# Substitutions in a nanobody designed against a glycerol operon regulatory protein

The starting design is a nanobody (VHH) that rests against the glycerol operon regulatory protein of Bacillales, using one face of its framework as well as its three complementarity-determining regions (CDRs). None of these binders has been made or assayed, and all structures and binding effects are computed.

Target sequence: MEGTEHQQVNSTVERALILLELVSEKGEGVALAELVKEVGLPKTTIYRLLETLKSRNYVQFDPSTDKYSIGLKTLEIGVFGLHKMQIVEVASRHLRELSEITGETSFFAAYHSGETVYLYKIEGSRSISIRAELGMRRPVHCTAVGKAILSTYSREEVNRIIQEKGMARYTPNTIVDLEQLHEELRNIRKAGYAMDREEIEAGLTCYAVPIYNYTGRSVGTISLGGPASRMVENKNELTRELMEAGLRISRRLGFVPRIGSKL

Starting nanobody sequence: EVQLLESGGGEVQPGGSLRLSCAASGFTLSNYIMHWYRQAPGKQREWVSTIQTDGKTYYASSVKGRFTISRDNAKNTLYLQMSSLRAEDTAVYYCAKDRSYRGRWYGTGYWGQGTLVTVKP

The two are predicted to dock like this:
């Protein structure tokens, strides 16, 4: 009888949340007709849900373009959530210093449900830089942030995450073999940092390290990202600065490395 | 509601061919990166092929040259044409929708139910 309560969500709430997420993903706006095609619900149903979201300022409508976009309420909620995160508060100073020293864009990302989410960014000073957006979700097998987090997990945990989330190829350089991934993770544990070798996007290279709290568990990552040629040319300096920043942030969160332990 | 319904599996002799289909509903297939995965008994699910929104395709080395991913936008259907099949291709094949919309978001976000392909020894 456990299944008769149907672990079902409230379908109206779920549909509204899906619409909100879809509007968010479209960036500069999305027409009602496109939302109808994407969701596959009656136009009147989608319109009612959008009007509800609009009435609470979760979406807005521009009559000059006939498009919906994210409303200011989402920013208010998101800002309050970020303000409450101790790790972002601690990390932000160190990320700023890191970007100033290296000239490259730095990020903090959290791990959630088999994906990484960029939550904080300090733009680098260089004229050509990475344009990753906050709130983006990235697969764990082909990003420096994701591989850094996976390197802190057991083999069995990594296998379970990959089984659930997949291991698709996004570029010719993406690792798509599970045993090759495990070898990469072993190398990351030895080196102390992860590298994205144009694995999610051609022309993009990132370095990342895990951040640990007082329990010794990884609670996120910091990273540097930019054009592949510049990142590779400056690899030694970038990885040194990144690892040092990561240690400082982890210590501020109460991490105490044990004798013989490694980050 | 997003749905992915695979079909076209069955038994085939070594060297034979099959065409798998994945009928998509609840979204416009051509706006998303789409994948095929497979899982042999007792093995981890493995990536097989990808088609990107611009039509660029990728293949696992074990199937490159033998499998072809394609789509029919009018039918909102993804295909995997399999040829020169081998015993090691025996698996349940899954269609998967990526969360990437026009290149913005990445990561497999939804899986179909799968269709069994058996290549007799």
């Amino acid at each position: 009888m456990e299944g008769t309560e149907h672990q079902q969500v409230n379908s109206t709430v779920e549909r509204a949340l899906i619409l909100l997420e879809l509007v968010s993903e479209k960036g500069e706006g999305v027409a009602l007709a496109e939302l109808v095609k994407e969701v596959g619900l009656p136009k009147t149903t989608i319109y009612r849900l959008l009007e509800t979201l609009k009435s609470r300022n979760y979406v807005q409508f521009d009559p000059s373009t006939d498009k919906y976009s994210i409303g200011l309420k989402t920013l208010e909620i998101g800002v309050f959530g970020l303000h409450k995160m101790q790790i972002v508060e601690v990390a932000s100073r160190h990320l700023r210093e890191l970007s100033e020293i290296t000239g490259e864009t730095s990020f903090f990302a959290a791990y959630h449900s088999g994906e990484t989410v960029y939550l904080y960014k300090i733009e680098g000073s260089r004229s050509i830089s990475i344009r990753a957006e906050l709130g983006m979700r990235r697969p764990v097998h082909c990003t420096a942030v994701g591989k850094a987090i996976l390197s802190t997990y057991s083999r069995e945990e990594v296998n379970r995450i990959i089984q659930e989330k997949g291991m698709a190829r996004y570029t010719p350089n993406t690792i798509v073999d599970l045993e090759q991934l495990h070898e990469e993770l072993r190398n990351i544990r030895k080196a102390g940092y992860a590298m994205d070798r144009e694995e999610i996007e051609a022309g993009l290279t990132c370095y990342a390290v895990p951040i640990y709290n007082y329990t010794g568990r990884s609670v996120g990552t910091i990273s540097l990202g930019g054009p592949a040629s510049r990142m590779v040319e400056n690899k030694n300096e970038l990885t040194r600065e990144l690892m040092e920043a990561g240690l400082r942030i982890s210590r501020r969160l109460g991490f105490v490395p044990r004798i013989g332990s490694k980050l | 509601e997003v749905q992915l319904l695979e079909s076209g599996g069955g038994e085939v002799q070594p060297g034979g061919s099959l065409r798998l289909s994945c009928a998509a509903s609840g979204f416009t297939l051509s706006n998303y990166i789409m994948h095929w995965y497979r899982q042999a008994p007792g093995k981890q699910r493995e990536w097989v092929s990808t088609i990107q929104t611009d039509g660029k395709t990728y293949y696992a080395s074990s199937v490159k040259g033998r499998f072809t991913i394609s789509r029919d936008n009018a039918k909102n259907t993804l295909y995997l044409q399999m040829s020169s099949l081998r015993a090691e291709d025996t698996a349940v094949y899954y269609c998967a929708k990526d969360r990437s919309y026009r290149g913005r978001w990445y990561g497999t976000g939804y899986w179909g139910q799968g269709t069994l392909v058996t290549v007799k020894p």

Residues are numbered sequentially along each chain, without an antibody numbering scheme. Much of the binder lies along a target helix and the loop that follows it. Framework residues Gln39, Gln44 and Arg45 meet target Gln163 in the helix, while Tyr37, Trp47 and Trp111 cover the target loop from Gly166 to Arg169. All three CDRs reach target Tyr170, and CDR3 extends to target Glu115, Met136 and Arg137.

Each variant is made from, and compared with, the best design so far, called the incumbent. All substitutions are in the binder.

## 1. Arg104Ser

Arg104 in CDR3 only grazes target Glu25, Met136 and Arg138. Serine is predicted to be tolerated, with no clear change, and the starting design remains the incumbent.

Ser104 rests against target Glu25. Binder Thr28 gains contacts with target Glu38, while binder Trp105 leaves target Gly135. The long, charged arginine apparently contributes little at this edge.

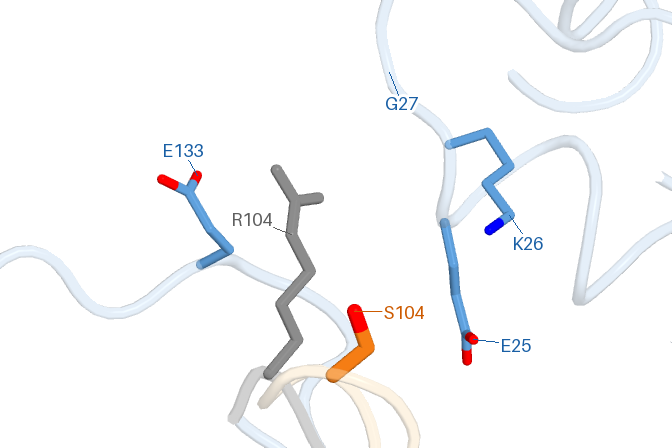
Arg104Ser, with the old side chain in gray, the new one in orange, and target Glu25, Lys26, Gly27 and Glu133 in blue. In every panel, a dashed line is a polar contact in that particular model; the text goes by what most predictions agree on, which may be fewer bonds.

## 2. Trp105Gly

Trp105 in CDR3 lies across target Gly135, Met136 and Arg137. Removing its side chain is computed to be favorable, and this variant becomes the incumbent.

Gly105 makes only marginal contact with target Met136 and Arg137, and binder Gln44 loses its hydrogen bond to the backbone of target Asn159. These losses do not explain the gain. The bulky indole may fit poorly, or glycine may let CDR3 bend more easily.

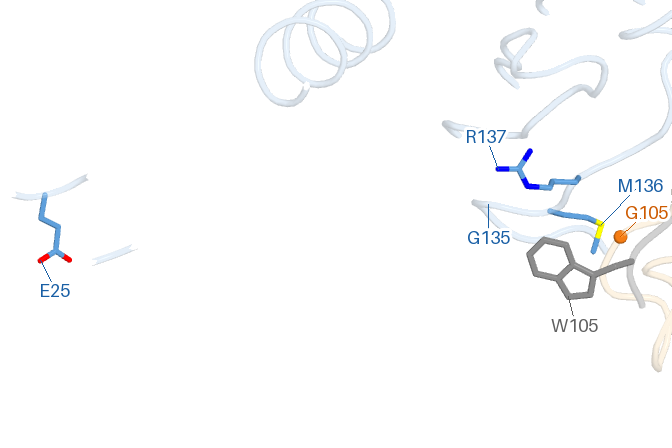
Trp105Gly beside target Glu25, Gly135, Met136 and Arg137.

## 3. Asn31Arg/Thr57Ile/Ser100Lys

Asn31, Thr57 and Ser100 lie in CDR1, CDR2 and CDR3 respectively, and none touches the target consistently. Predicted affinity is higher with the three substitutions, and all are carried forward.

The new residues also lack persistent contacts. The pose shifts, however: binder Gln44 regains its bond to target Asn159, and binder His35 loses a contact with target Tyr170. The benefit is presumably indirect and cannot be assigned to any one substitution.

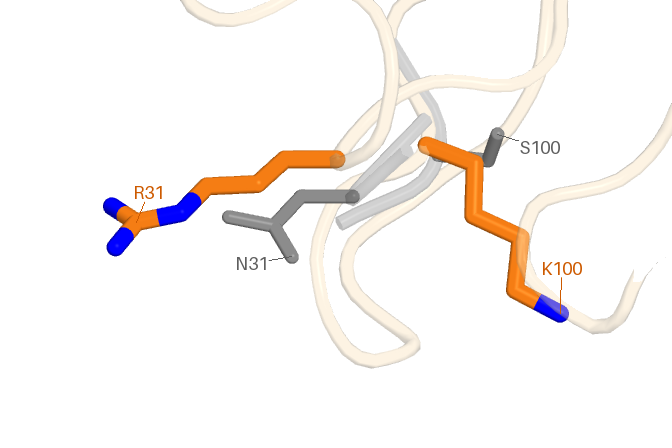
Ser100Lys and Asn31Arg, with no target residue near enough to be drawn.

## 4. Asp98Ala

Asp98 in CDR3 sits against target Tyr170 and forms a hydrogen bond with it. Alanine is predicted to be severely damaging and is not retained.

The binder can no longer be placed reliably, so its new contacts are unknown. A methyl group cannot accept a hydrogen bond, which suggests that the carboxylate helps to hold CDR3 on the target tyrosine.

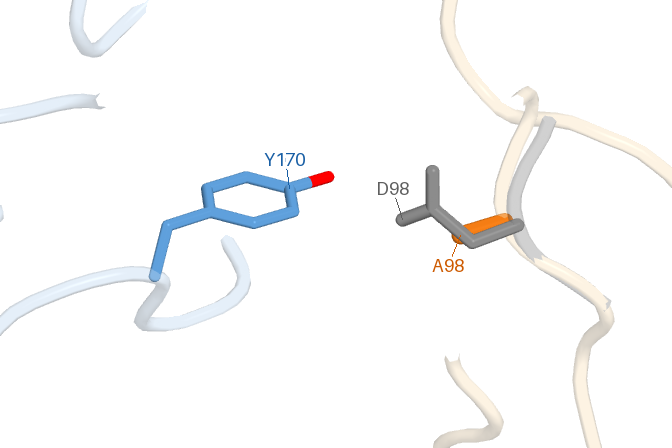
Asp98Ala overlaid on the incumbent's pose, with target Tyr170.

## 5. Tyr58Lys

Tyr58 in CDR2 lies along target Arg169, Tyr170, Thr171 and Pro172. With lysine, the modelled interaction gets much weaker, and the incumbent stands.

No dependable pose emerges. A flexible, charged chain probably cannot replace the broad face of the ring, and it may also be repelled by target Arg169.

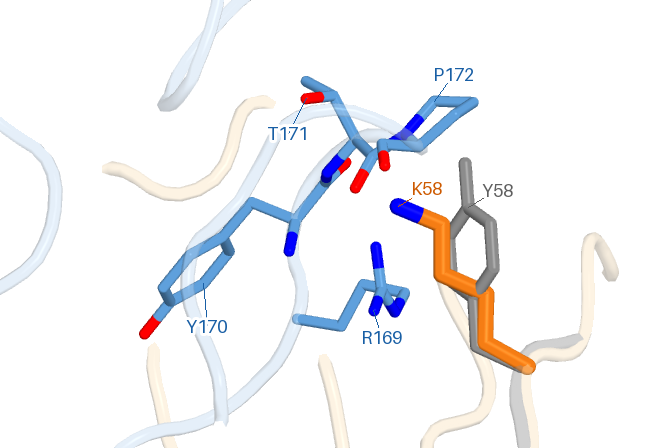
Tyr58Lys overlaid on the incumbent's pose, with target Arg169 to Pro172.

## 6. Tyr58Leu/Arg104Lys/Gly107Gln

In the incumbent, Tyr58 covers target Arg169 to Pro172, Arg104 brushes target Glu133 and Met136, and the backbone of Gly107 in CDR3 hydrogen-bonds to target Tyr170. The combination is computed to be highly unfavorable and is set aside.

The binder's position is too uncertain for contacts to be read. Losing the ring at 58 and adding bulk at 107 are both plausible causes, but this variant cannot separate the three effects.

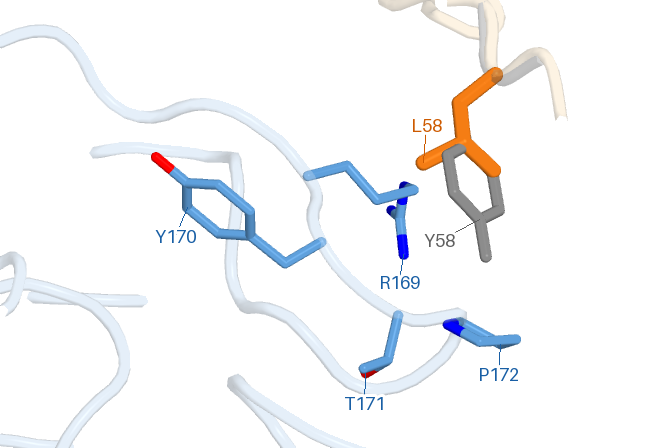
Tyr58Leu overlaid on the incumbent's pose, with target Arg169 to Pro172.

## 7. Ile33Glu/Asp54Asn/Thr108Ile

Ile33 in CDR1 rests on target Tyr170, Asp54 in CDR2 has no regular partner, and Thr108 in CDR3 lightly touches target Glu115, Lys165 and Tyr170. Predicted affinity is far lower, so none of the substitutions is kept.

The model gives no trustworthy arrangement of the complex. Burying a charge beside target Tyr170 could be costly, as could losing the threonine hydroxyl, but the individual contributions are unresolved.

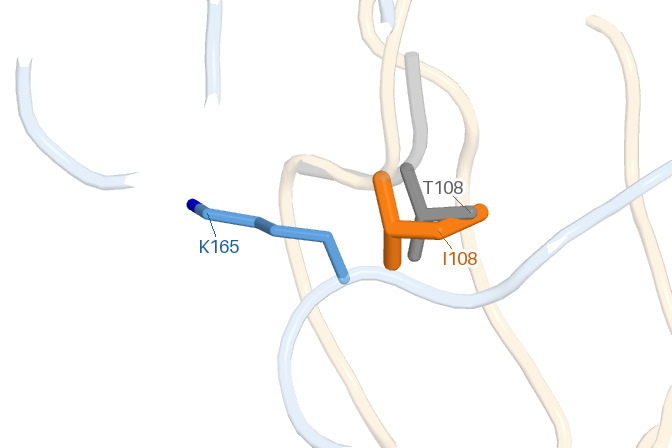
Thr108Ile overlaid on the incumbent's pose, with target Lys165.

## 8. Asp98Glu

This substitution keeps the charge of Asp98, a hydrogen-bonding partner of target Tyr170, and adds one methylene group. It is predicted to be strongly damaging, and aspartate stays.

Glu98 still touches and bonds to target Tyr170, but the pose moves. Binder Tyr58 loses target Thr171 and Pro172, while binder Arg31, Tyr32 and Tyr101 gain contacts with target Glu34, Glu38 and Met136 respectively. Together with Asp98Ala, this suggests that the site needs an acceptor with the short reach of aspartate.

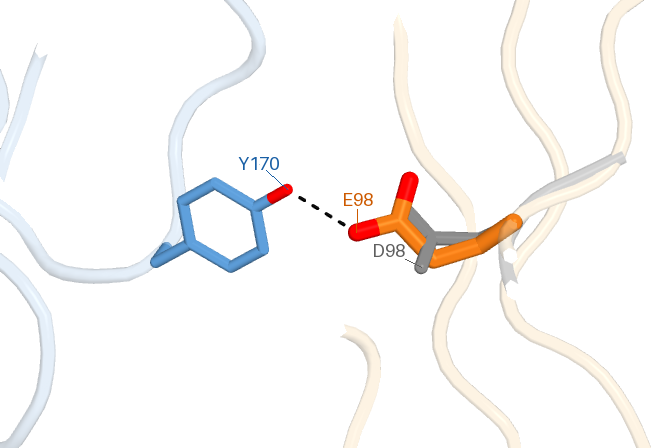
Asp98Glu and target Tyr170, with the incumbent superimposed on the variant's pose.

## 9. Gly109Asp

Gly109, near the end of CDR3, has no lasting contact with the target. The modelled interaction gets stronger with aspartate, making this variant the incumbent.

Asp109 has no consistent partner either, but binder Arg99 now lies against target Arg137, and binder Tyr106 gains a hydrogen bond to target Glu201. Replacing a flexible glycine may settle CDR3 into a shape that presents these side chains better.

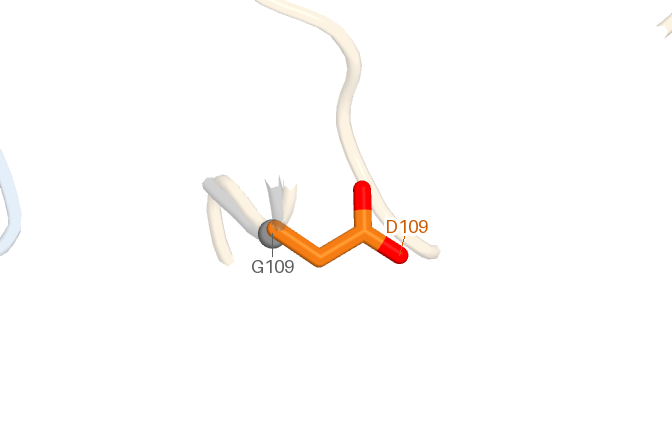
Gly109Asp, with no target residue within drawing range.

## 10. Thr108Ile

Thr108, at the fringe of target Glu115, Lys165 and Tyr170, is now replaced alone. Isoleucine is computed to be very unfavorable, leaving the incumbent in place.

Ile108 keeps the same faint contacts. Binder Arg104 gains target Glu25, and binder Gln44 loses its bond to target Asn159, which hardly accounts for so large an effect. A bigger, nonpolar group may suit the charged surroundings poorly. This substitution could also have contributed to the result of variant 7.

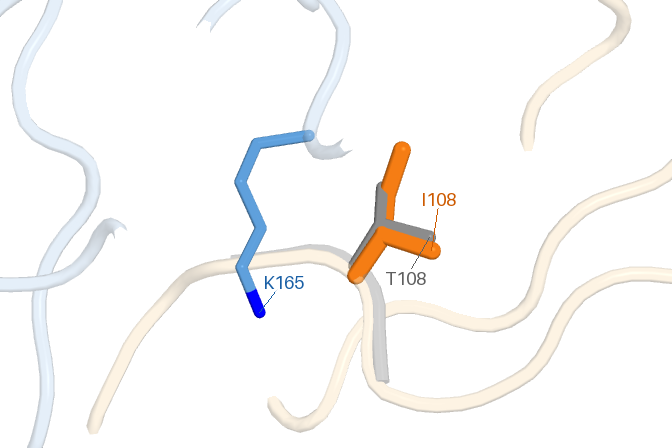
Thr108Ile and target Lys165, with the incumbent superimposed on the variant's pose.

## 11. Gly107Ala

Gly107 bonds to target Tyr170 through its backbone, and alanine adds a single methyl group. Predicted affinity is much lower, and glycine is retained.

Ala107 presses against target Glu115 and loses the backbone bond. New hydrogen bonds from binder Thr28 and Tyr32 to target Lys37 and Glu38, respectively, do not compensate. The main chain probably approaches target Tyr170 best when this position has no side chain.

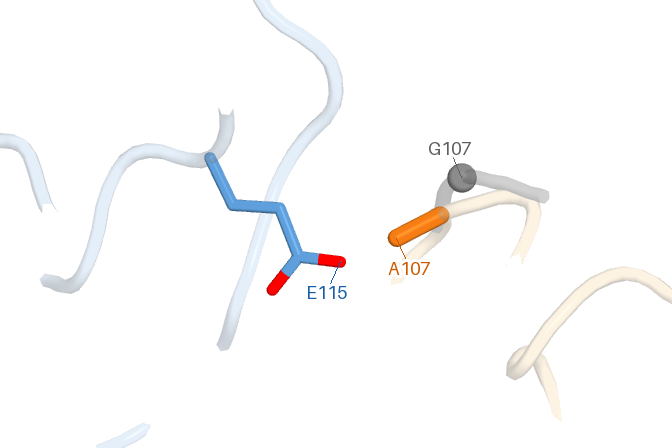
Gly107Ala and target Glu115, with the incumbent superimposed on the variant's pose.

## 12. Tyr58Leu

Leucine, as the sole substitution, replaces the ring that spans target Arg169 to Pro172. The modelled interaction gets far weaker, and the incumbent is unchanged.

Leu58 reaches only target Arg169. Binder Ile33 also loses contact with target Tyr170, and binder Gln52 loses its bond to that residue's backbone. Since neither lysine nor leucine serves, the broad, flat shape of tyrosine seems to matter more than hydrophobicity alone.

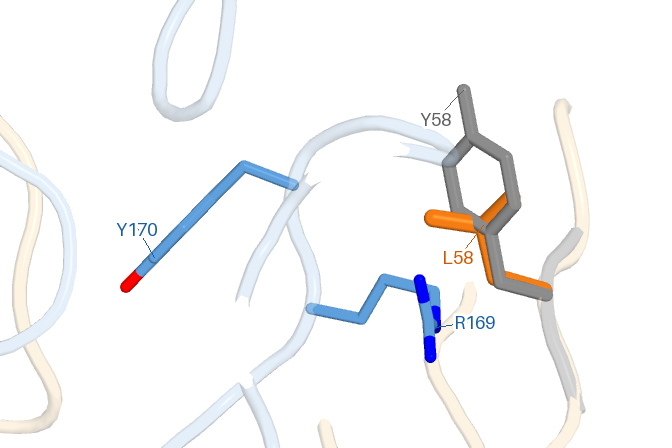
Tyr58Leu and target Arg169 and Tyr170, with the incumbent superimposed on the variant's pose.

## 13. His35Gln/Tyr58Leu/Arg104Tyr

His35 in CDR1 sits against target Ala168, Tyr58 covers target Arg169 to Pro172, and Arg104 just reaches target Met136. Together the substitutions are predicted to be highly damaging, and they are not carried forward.

Gln35 keeps the contact with target Ala168 and Tyr104 meets target Glu25, but Leu58 again touches only target Arg169. Variant 12 shows that Tyr58Leu suffices for a large loss, which the other two substitutions do not repair.

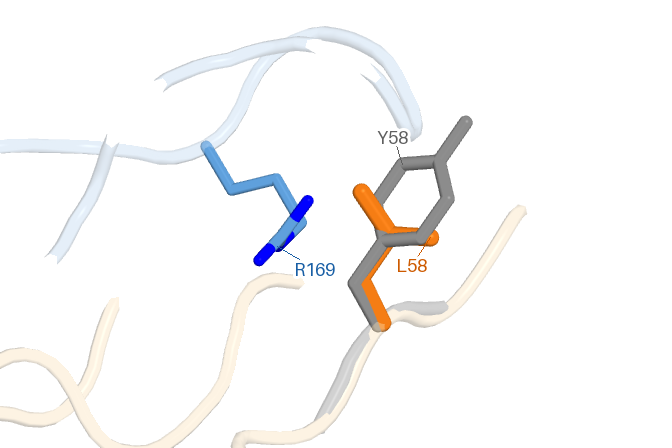
Tyr58Leu and target Arg169, with the incumbent superimposed on the variant's pose.

## 14. Arg99Lys

Arg99 in CDR3 forms a salt bridge with target Glu115 and lies against target Arg137 despite their like charges. Lysine is computed to be unfavorable, so arginine remains.

Lys99 preserves the salt bridge but loses the contact with target Arg137. Flat guanidinium groups can stack on one another, especially with a carboxylate nearby, so arginine may offer a fit that charge alone does not.

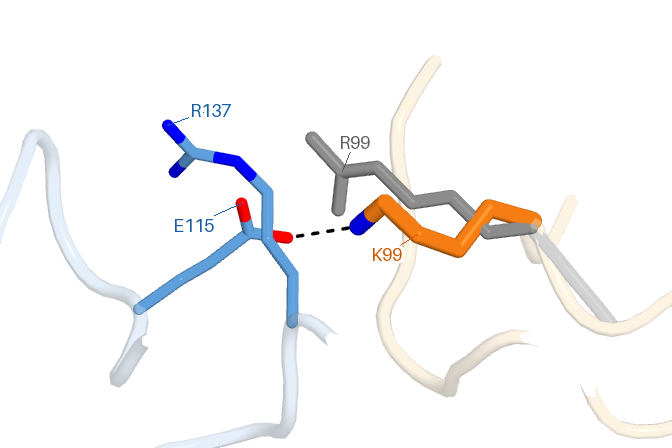
Arg99Lys and target Glu115 and Arg137, with the incumbent superimposed on the variant's pose.

## 15. Gly107Lys

A long, positive side chain is added at Gly107, whose backbone bonds to target Tyr170. Predicted affinity is sharply lower, and the incumbent holds.

The complex cannot be modelled with confidence. Although lysine could in principle pair with target Glu115, the result agrees with Gly107Ala in suggesting that there is no room for a side chain.

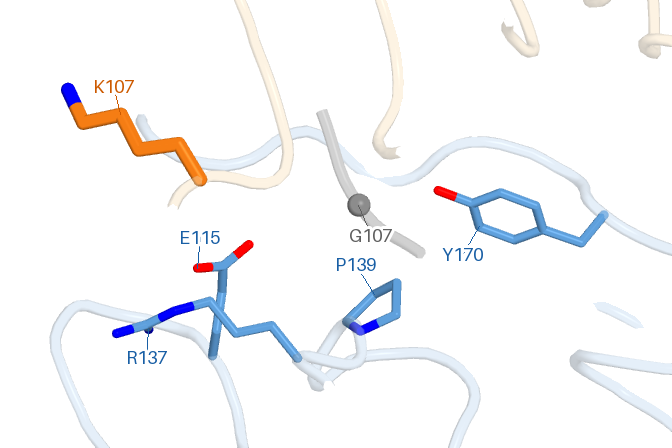
Gly107Lys overlaid on the incumbent's pose, with target Glu115, Arg137, Pro139 and Tyr170.

## 16. Ile33Leu/Thr50Pro/Tyr106Gly

Ile33 contacts target Tyr170, and Thr50 in CDR2 skims target Ala168 and Arg169. Tyr106 in CDR3 nestles among target Pro139, Tyr170, Ile200 and Glu201, with a hydrogen bond to the last and a backbone-to-backbone bond to target Arg137. The triple substitution is predicted to be severely damaging and is not adopted.

Leu33 still meets target Tyr170, and Pro50 grazes target Arg169. Gly106 has only glancing contacts and makes neither hydrogen bond. Binder Tyr58 loses target Tyr170 and Thr171, while binder Tyr101 gains target Met136 and Arg138. Removal of the Tyr106 ring is a likely contributor, but proline could also distort CDR2, and neither effect is isolated.

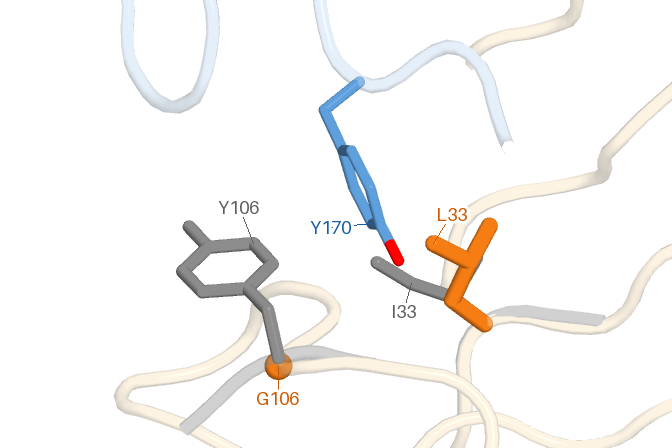
Tyr106Gly and Ile33Leu near target Tyr170, with the incumbent superimposed on the variant's pose.

## The final design and what the predictions favor

The best design is variant 9, which carries Asn31Arg/Thr57Ile/Ser100Lys/Trp105Gly/Gly109Asp. Its predicted affinity is far higher than that of the starting design, and its interface is modelled with confidence.

Final nanobody sequence: EVQLLESGGGEVQPGGSLRLSCAASGFTLSRYIMHWYRQAPGKQREWVSTIQTDGKIYYASSVKGRFTISRDNAKNTLYLQMSSLRAEDTAVYYCAKDRKYRGRGYGTDYWGQGTLVTVKP

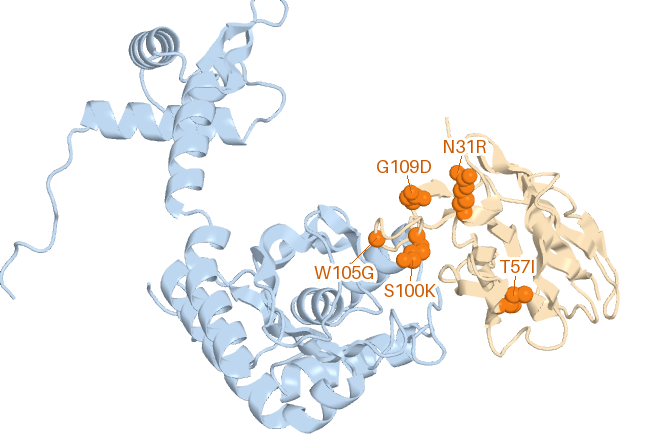
The final complex, with the target in pale blue, the binder in pale orange and the side chains that differ from the start as orange spheres.

The predictions favor a binder that closely surrounds target Tyr170 and its loop. Single substitutions support a broad aromatic ring at binder position 58, a short carboxylate at 98 and glycine at 107. They also favor arginine over lysine at 99, facing target Glu115 and Arg137, and small, polar threonine over isoleucine at 108.

Binder Ile33, Gln52 and Tyr106 complete the enclosure, while His35 and framework residues Tyr37, Gln39, Gln44, Arg45, Trp47 and Trp111 hold the preceding stretch of target loop and helix. Their roles are inferred from contacts, since none is varied alone.

The predicted gains come from positions that end up with little or no direct contact: glycine in place of tryptophan at 105, aspartate at 109, and Arg31, Ile57 and Lys100 as a group. The substitutions to avoid are those that remove the ring at 58, shorten or lengthen the side chain at 98, add a side chain at 107 or put nonpolar bulk at 108, even when they look conservative or bring new contacts at the periphery.